How does a small helical protein hold a surface where greasy side chains lie among acidic ones? Covering the hydrocarbon can be favorable, but burying a carboxylate costs it its water. That is the problem posed by this helical site on an Hpt domain-containing protein from Paracoccaceae. All structures and verdicts on binding here come from computation, not from experimental measurement.

The target: MADIIAFRSNEVPKLNYDEIHILLSELGTQQGLRVFERVLFEVSDKLCQLEMAIYEKDMQNARRIAGSLKTLCPQVGLDSVCGVACQLIEVIDSGDLAIMPVICQRMVCLGEASLFQLAELPRVLADQ

The starting design, a 64-residue minibinder: MNEIIAAILAILIRVAELKIERLKKIKKNSKPIQSRLNFFKSLKEKAEEQYKEVEKQIAEEESQ

Predicted structure:
Amino acid sequence: MADIIAFRSNEVPKLNYDEIHILLSELGTQQGLRVFERVLFEVSDKLCQLEMAIYEKDMQNARRIAGSLKTLCPQVGLDSVCGVACQLIEVIDSGDLAIMPVICQRMVCLGEASLFQLAELPRVLADQ
Amino acid sequence: MNEIIAAILAILIRVAELKIERLKKIKKNSKPIQSRLNFFKSLKEKAEEQYKEVEKQIAEEESQ
């Protein structure tokens, strides 16, 4: 069993700015920004859908949505969201009801924190 | 760099605006929907503050 509790207690959201720059260089700035916007819309939509599925205790739908987020989030640099989405899938598949509420809450909170990190780009880049 | 950062912030503002608009169209007045509205309103406000700061820096660089 992975050490899910220790992972959750020590993790902070971390944006992968290299992935964002790769997208822009491969497609050019204008087309890359259009793709970034489209993917970010879909990620935001999936995070809302995931929170609702968790609230309704529809865990198989939550699993499906988390799978989509694993694919989408790296494209916009949201690596931490991808990581916790993988853990949510593992917890759902194992049926670990004791950890499930903690992982679900962390998934929603980390998604929100990661979107706020995008809004803090000037500060984050200055700290490098 | 600042122009790309400004563009990403503008995208985030547009994403938040569209989510707010869609959430307001939901007929149910429920706490989860209000919580989503509050989150995206806060996200938009934060992104607008940062966008304004970055635009100011771009204007200062162009005047030099």

The binder meets the target with two helices, the first carrying positions such as 5 to 22 and the second positions such as 31 to 54. Every substitution is in the binder, and each round is compared with the running best, initially the starting design.

Q: Round 1 makes L12I/V15K in the first helix, where Leu12 rests on target Leu118 and Ala119, and Val15 on target Leu40 and Phe41. What happens?

A: The variant is far inferior by the score and is discarded. The model cannot place the binder with confidence, so there are no new contacts to read. Lysine probably brings charge into a hydrophobic patch, and β-branched isoleucine may fit differently from leucine, but their effects cannot be separated.

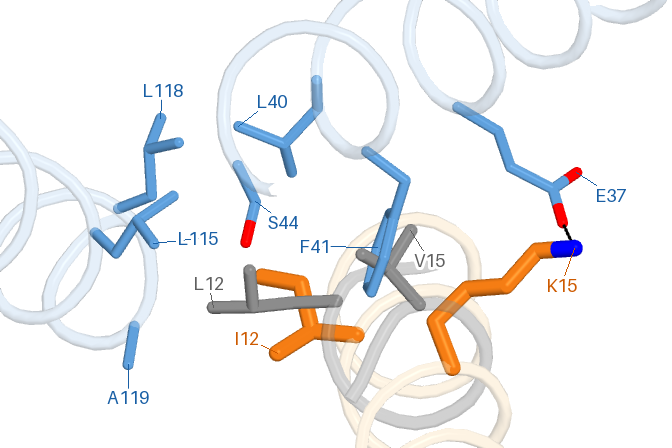
L12I/V15K near target Leu40, Phe41, Leu118 and Ala119, with old side chains gray, new ones orange and target residues blue. Here and below, any dashes link polar atoms that lie close in one sampled model; only those that persist from model to model count as bonds in the text.

Q: In the second helix, Lys31 has no lasting contact with the target, while Ser42 touches target Phe116. How does K31P/S42A fare in round 2?

A: The score is essentially unchanged, and the starting design stays. Pro31 reaches target Tyr55, Ala42 keeps the Phe116 contact, and binder Leu12 gains target Leu40. The serine hydroxyl appears dispensable.

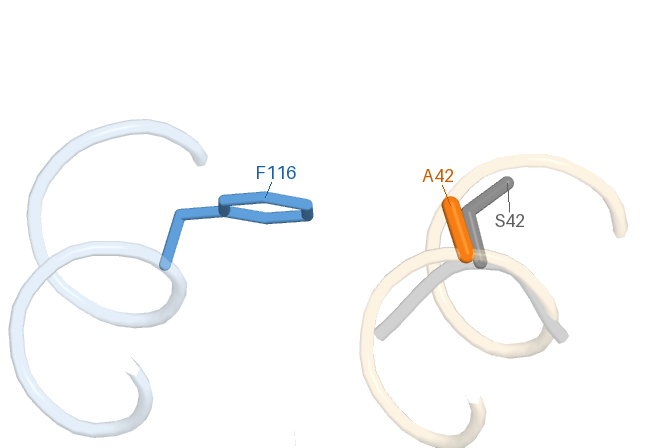
S42A beside target Phe116.

Q: Round 3 tries I11E/L18M in the first helix. Ile11 lies against target Leu33, Phe36 and Glu37, and Leu18 against target Phe41. What would you expect?

A: It comes out level and is not kept. Met18 still meets Phe41, while Glu11 retains only Glu37, putting like charges together. Binder Leu12 and Lys19 gain target Leu40 and Ser44, respectively, which may compensate, but the contacts do not clearly explain the tolerance.

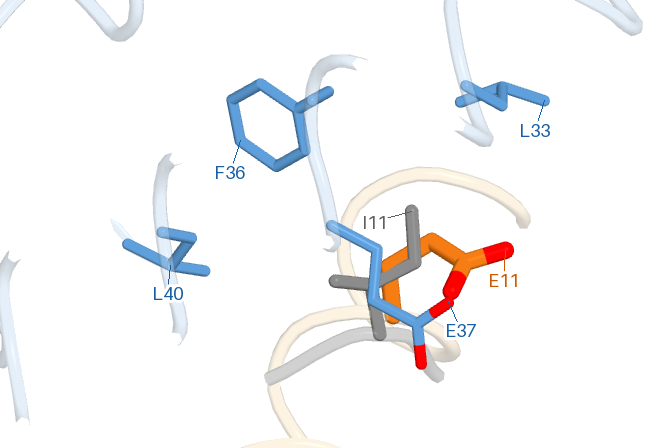
I11E with target Leu33, Phe36, Glu37 and Leu40.

Q: Round 4 changes both helices with L9M/K46Q. Leu9 touches target Ala119, and Lys46 lies along target Phe116, Ala119 and Glu120. Does it matter?

A: By the score this pair is inferior, so it is dropped. Both new residues keep the old partners. Elsewhere, despite gains at binder Ile4 and Lys19, binder Ile5, Ile8 and Val54 lose target Leu125, Phe36 and Pro122, respectively. A shifted fit or the loss of positive charge near Glu120 could be responsible.

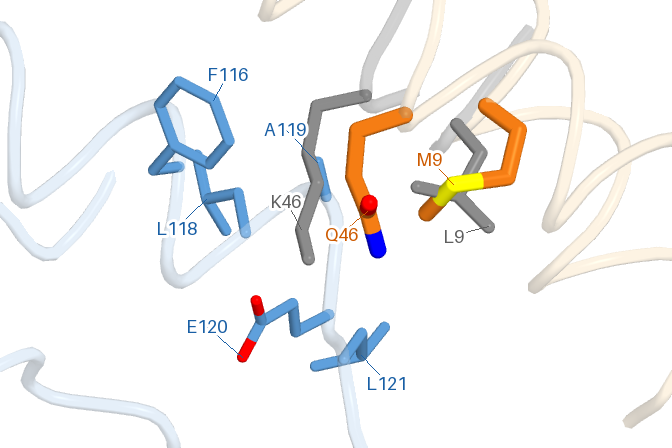
L9M/K46Q near target Phe116, Ala119 and Glu120.

Q: Ile5 covers target Pro122 and Leu125. Arg36, in the second helix, leans on target Glu51 and forms salt bridges to it and to Glu112. What does I5Y/R36H do in round 5?

A: The result is a tie, leaving the running best in place. Tyr5 extends its contacts to target Ala126. His36 touches target Cys48 and hydrogen-bonds to Glu51. Either the salt bridges are worth little or the new contacts make up for them.

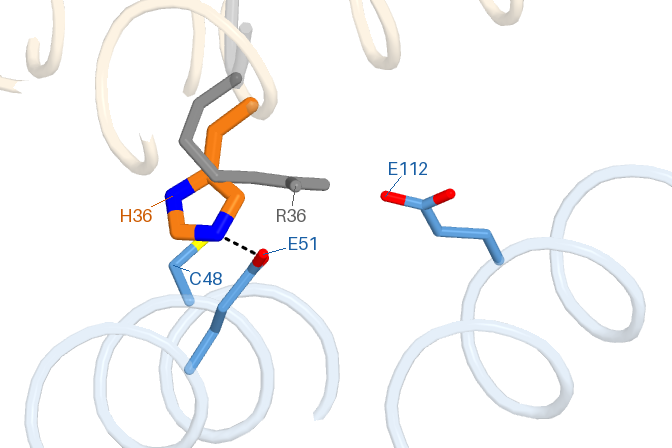
R36H among target Cys48, Glu51 and Glu112.

Q: Round 6 is K19M/R22K, along the first helix. Lys19 forms a salt bridge with target Asp45, and Arg22 has no regular partner. How does the design respond?

A: It is superior by the score and becomes the running best, carrying both substitutions forward. Met19 lies across target Phe41, Ser44, Asp45 and Cys48, while Lys22, a turn further on, takes over the salt bridge. The pair probably helps by adding hydrophobic coverage while Asp45 keeps a countercharge.

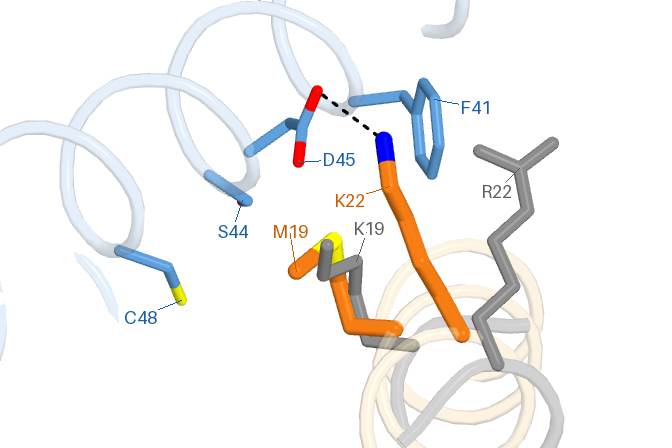
K19M/R22K with target Phe41, Ser44, Asp45 and Cys48.

Q: Lys22 now pairs with target Asp45, and Gln50 in the second helix only grazes target Ala119 and Pro122. What comes of K22L/Q50E in round 7?

A: No appreciable change, so neither is retained. Leu22 trades the salt bridge for contact with target Phe41, and Glu50 pairs with target Arg123. Binder Lys46 loses a salt bridge to target Glu120, and binder Ile4 leaves target Leu24. Gains and losses may cancel.

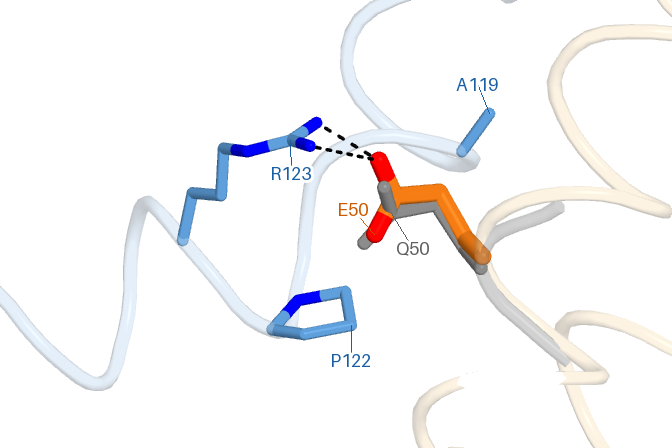
Q50E near target Ala119, Pro122 and Arg123.

Q: Round 8 puts P32G/Q50N into the second helix. Pro32 sits against target Tyr55, and Gln50 skims target Ala119 and Pro122. What is your guess?

A: The score holds steady, as does the running best. Gly32 merely brushes target Glu51, binder Arg36 loses its packing against that residue, and Asn50 hydrogen-bonds to the backbone of Ala119. The proline's contact seems expendable, unless the new bond offsets its loss.

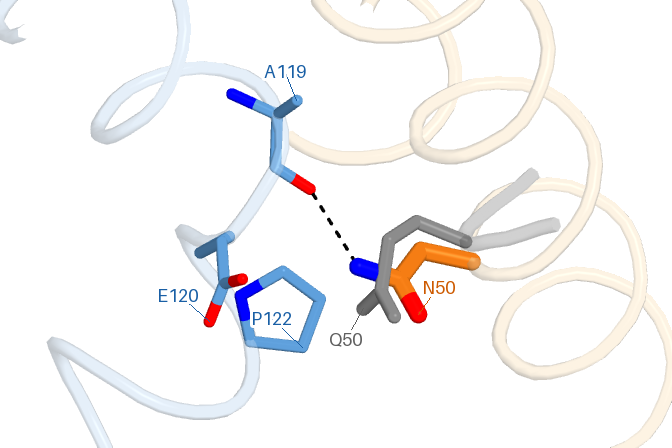
Q50N beside target Ala119, Glu120 and Pro122.

Q: Round 9 brings I11L/R36E. Ile11 touches target Leu33, Phe36 and Glu37. Arg36 contacts target Cys48, Glu51 and Glu112, with salt bridges to both acids. What does reversing its charge do?

A: The pair scores about the same and is set aside. Leu11 keeps all the old partners, though binder Ile8 loses target Phe36. Glu36 stays against Cys48 and Glu51, with its negative charge close to both target glutamates. This suggests that the arginine's salt bridges contribute little net predicted affinity.

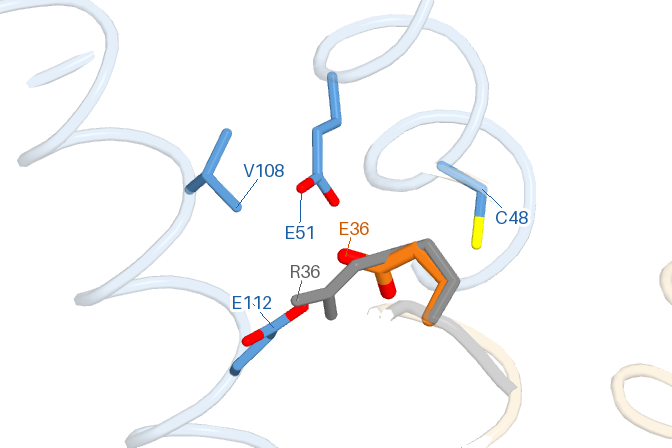
R36E with target Cys48, Glu51 and Glu112.

Q: Round 10 combines L18M/R36S. Leu18 rests on target Phe41, and Arg36 still touches target Cys48 and bridges Glu51 and Glu112. How do they do together?

A: The score rates this design superior, and both substitutions enter the running best. Met18 keeps Phe41, and Ser36 hydrogen-bonds to Glu51. Binder Pro32 gains target Met52, while binder Phe39 loses target Phe116. A small polar residue may let this end of the helix settle differently. L18M gave no gain in round 3, but it had another companion there, so serine cannot take sole credit.

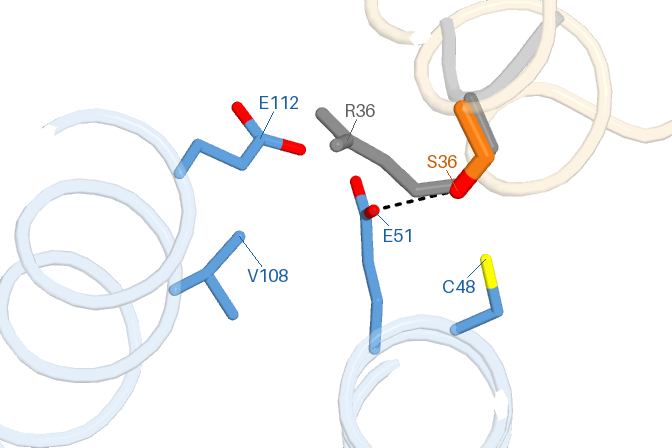
R36S with target Cys48, Glu51 and Glu112.

Q: Ile11 meets target Leu33, Phe36 and Glu37, and Pro32 now meets target Glu51, Met52 and Tyr55. What follows when round 11 shrinks both with I11V/P32G?

A: The variant draws even and is not adopted. Val11 gives up Leu33, Gly32 retains only a glancing contact with Glu51, and binder Leu12 loses target Leu40. The contacts do not explain why this costs so little, but both positions again seem tolerant.

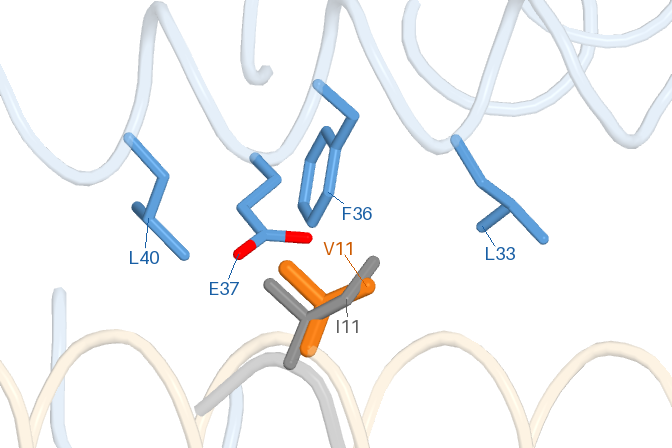
I11V with target Leu33, Phe36, Glu37 and Leu40.

Q: Round 12 tests K31P/S35A in the second helix, where Lys31 brushes target Tyr55 and Ser35 hydrogen-bonds to target Glu51. What is the verdict?

A: The score hardly moves, and the running best stands. Pro31 settles against Tyr55, while Ala35 loses the hydrogen bond. That bond may matter little with binder Ser36 available to the same acid.

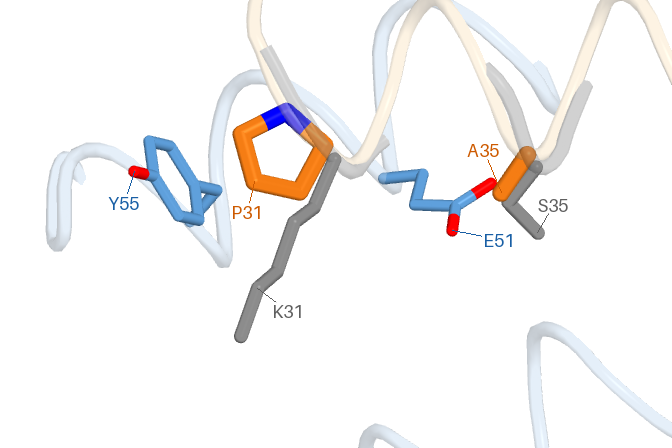
K31P/S35A beside target Glu51 and Tyr55.

Q: Met19 spans target Phe41, Ser44, Asp45 and Cys48, and Ser36 bonds to target Glu51. Where does M19L/S36R leave us in round 13?

A: At about the same score, so Met19 and Ser36 stay. Leu19 keeps every partner but Cys48, which Arg36 touches while restoring the salt bridges to target Glu51 and Glu112. Binder Phe39 regains target Phe116, but binder Leu12 and Pro32 shed contacts. Leucine appears serviceable at 19, and the tie cautions against reading serine as necessary at 36.

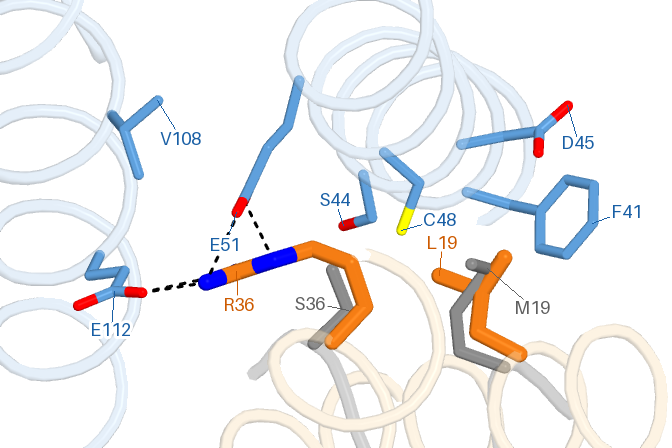
M19L/S36R with target Phe41, Asp45, Cys48, Glu51 and Glu112.

Q: Round 14 makes K31F/K46R. Lys31 grazes target Tyr55, and Lys46 runs along target Phe116, Ala119 and Glu120. What do bulkier side chains do here?

A: They leave the score much as it was and are not carried forward. Phe31 also hardly reaches Tyr55. Arg46 keeps Phe116 and Ala119 and pairs with Glu120, but approaches the like charge of target Arg123, which may offset the benefit. Binder Leu12 loses target Leu40.

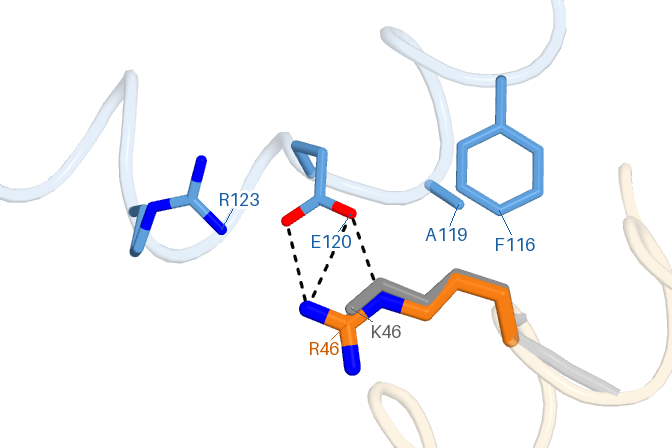
K46R among target Phe116, Ala119, Glu120 and Arg123.

Q: Round 15 tries M19R/S36Y, replacing the methionine that covers target Phe41, Ser44, Asp45 and Cys48 and the serine that bonds to target Glu51. Which way does it go?

A: This variant is inferior by the score and is rejected. Arg19 forms a salt bridge with Asp45 but leaves Phe41 and Cys48, and binder Lys22 loses its own bridge. Tyr36 contacts target Leu47, Cys48, Glu51 and Glu112, while binder Pro32 loses target Met52 and binder Leu12 loses target Leu40. Lost hydrophobic coverage at 19 would fit the earlier rounds, though the bulky tyrosine could also be responsible.

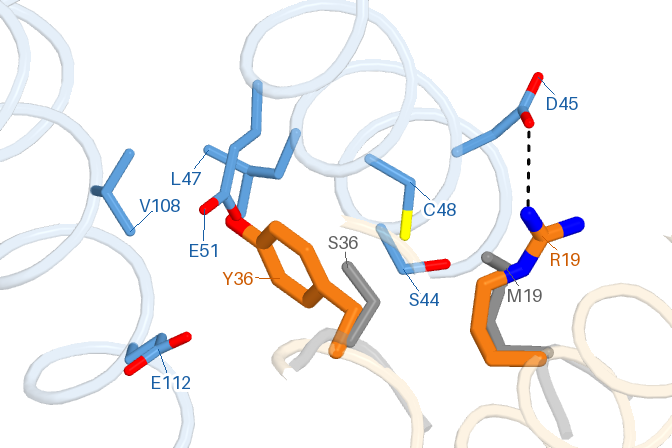
M19R/S36Y with target Ser44, Asp45, Leu47, Cys48, Glu51 and Glu112.

Q: In the second helix, Gln50 lightly touches target Ala119 and Pro122, and Val54 rests on Pro122. How does Q50M/V54P fare in round 16?

A: The score finds it inferior, and the running best is unchanged. Met50 reaches Pro122, but Pro54 holds no consistent contact. Binder Phe39 and Ser42 gain target Phe116, while binder Lys46 loses Ala119. Proline lacks the backbone NH that a helix uses for hydrogen bonding, making it the likelier culprit, although it is not tested alone.

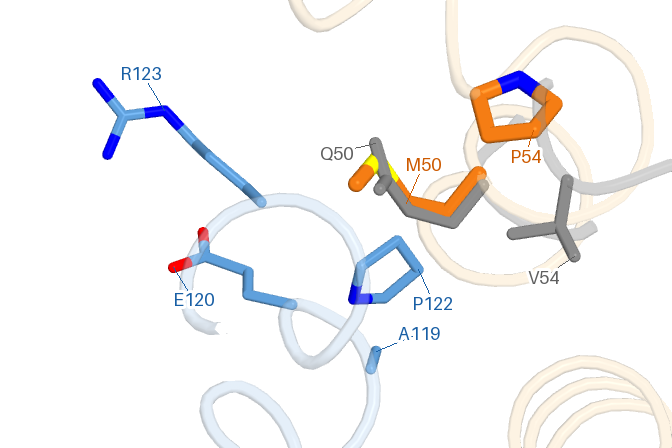
Q50M/V54P near target Ala119, Glu120, Pro122 and Arg123.

The overall best is the round 10 design, L18M/K19M/R22K/R36S relative to the start. It is superior to the start by the score, and its interface is predicted with confidence.

Its sequence: MNEIIAAILAILIRVAEMMIEKLKKIKKNSKPIQSSLNFFKSLKEKAEEQYKEVEKQIAEEESQ

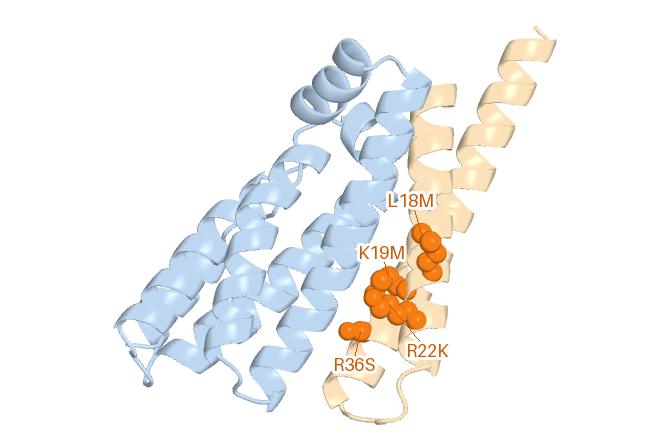
The final complex, with the target pale blue, the binder pale orange and the side chains that differ from the start as orange spheres.

What, then, does this target want? The predictions favor a hydrophobic stripe on the binder's first helix: Ile5, Ile8, Leu9, Leu12, Val15 and Met18, covering target Phe36, Leu40, Phe41, Leu118, Ala119, Leu121, Pro122 and Leu125. They favor continuing it with methionine, or perhaps leucine, at 19, with Lys22 nearby to meet target Asp45. On the second helix, Phe39, Phe40 and Leu43 cover target Cys48, Leu115 and Phe116, although these binder positions are never varied. A long positive side chain suits binder position 46 near target Glu120, and a small polar one suits 36 near target Glu51, where salt bridges seem optional. Binder positions 11, 31 and 32 accept varied side chains.

With the caution that every substitution is tested in a pair, the predictions argue against charge at binder position 15 above all, and against arginine at 19 with tyrosine at 36, methionine at 9 with glutamine at 46, and proline within the helix at 54.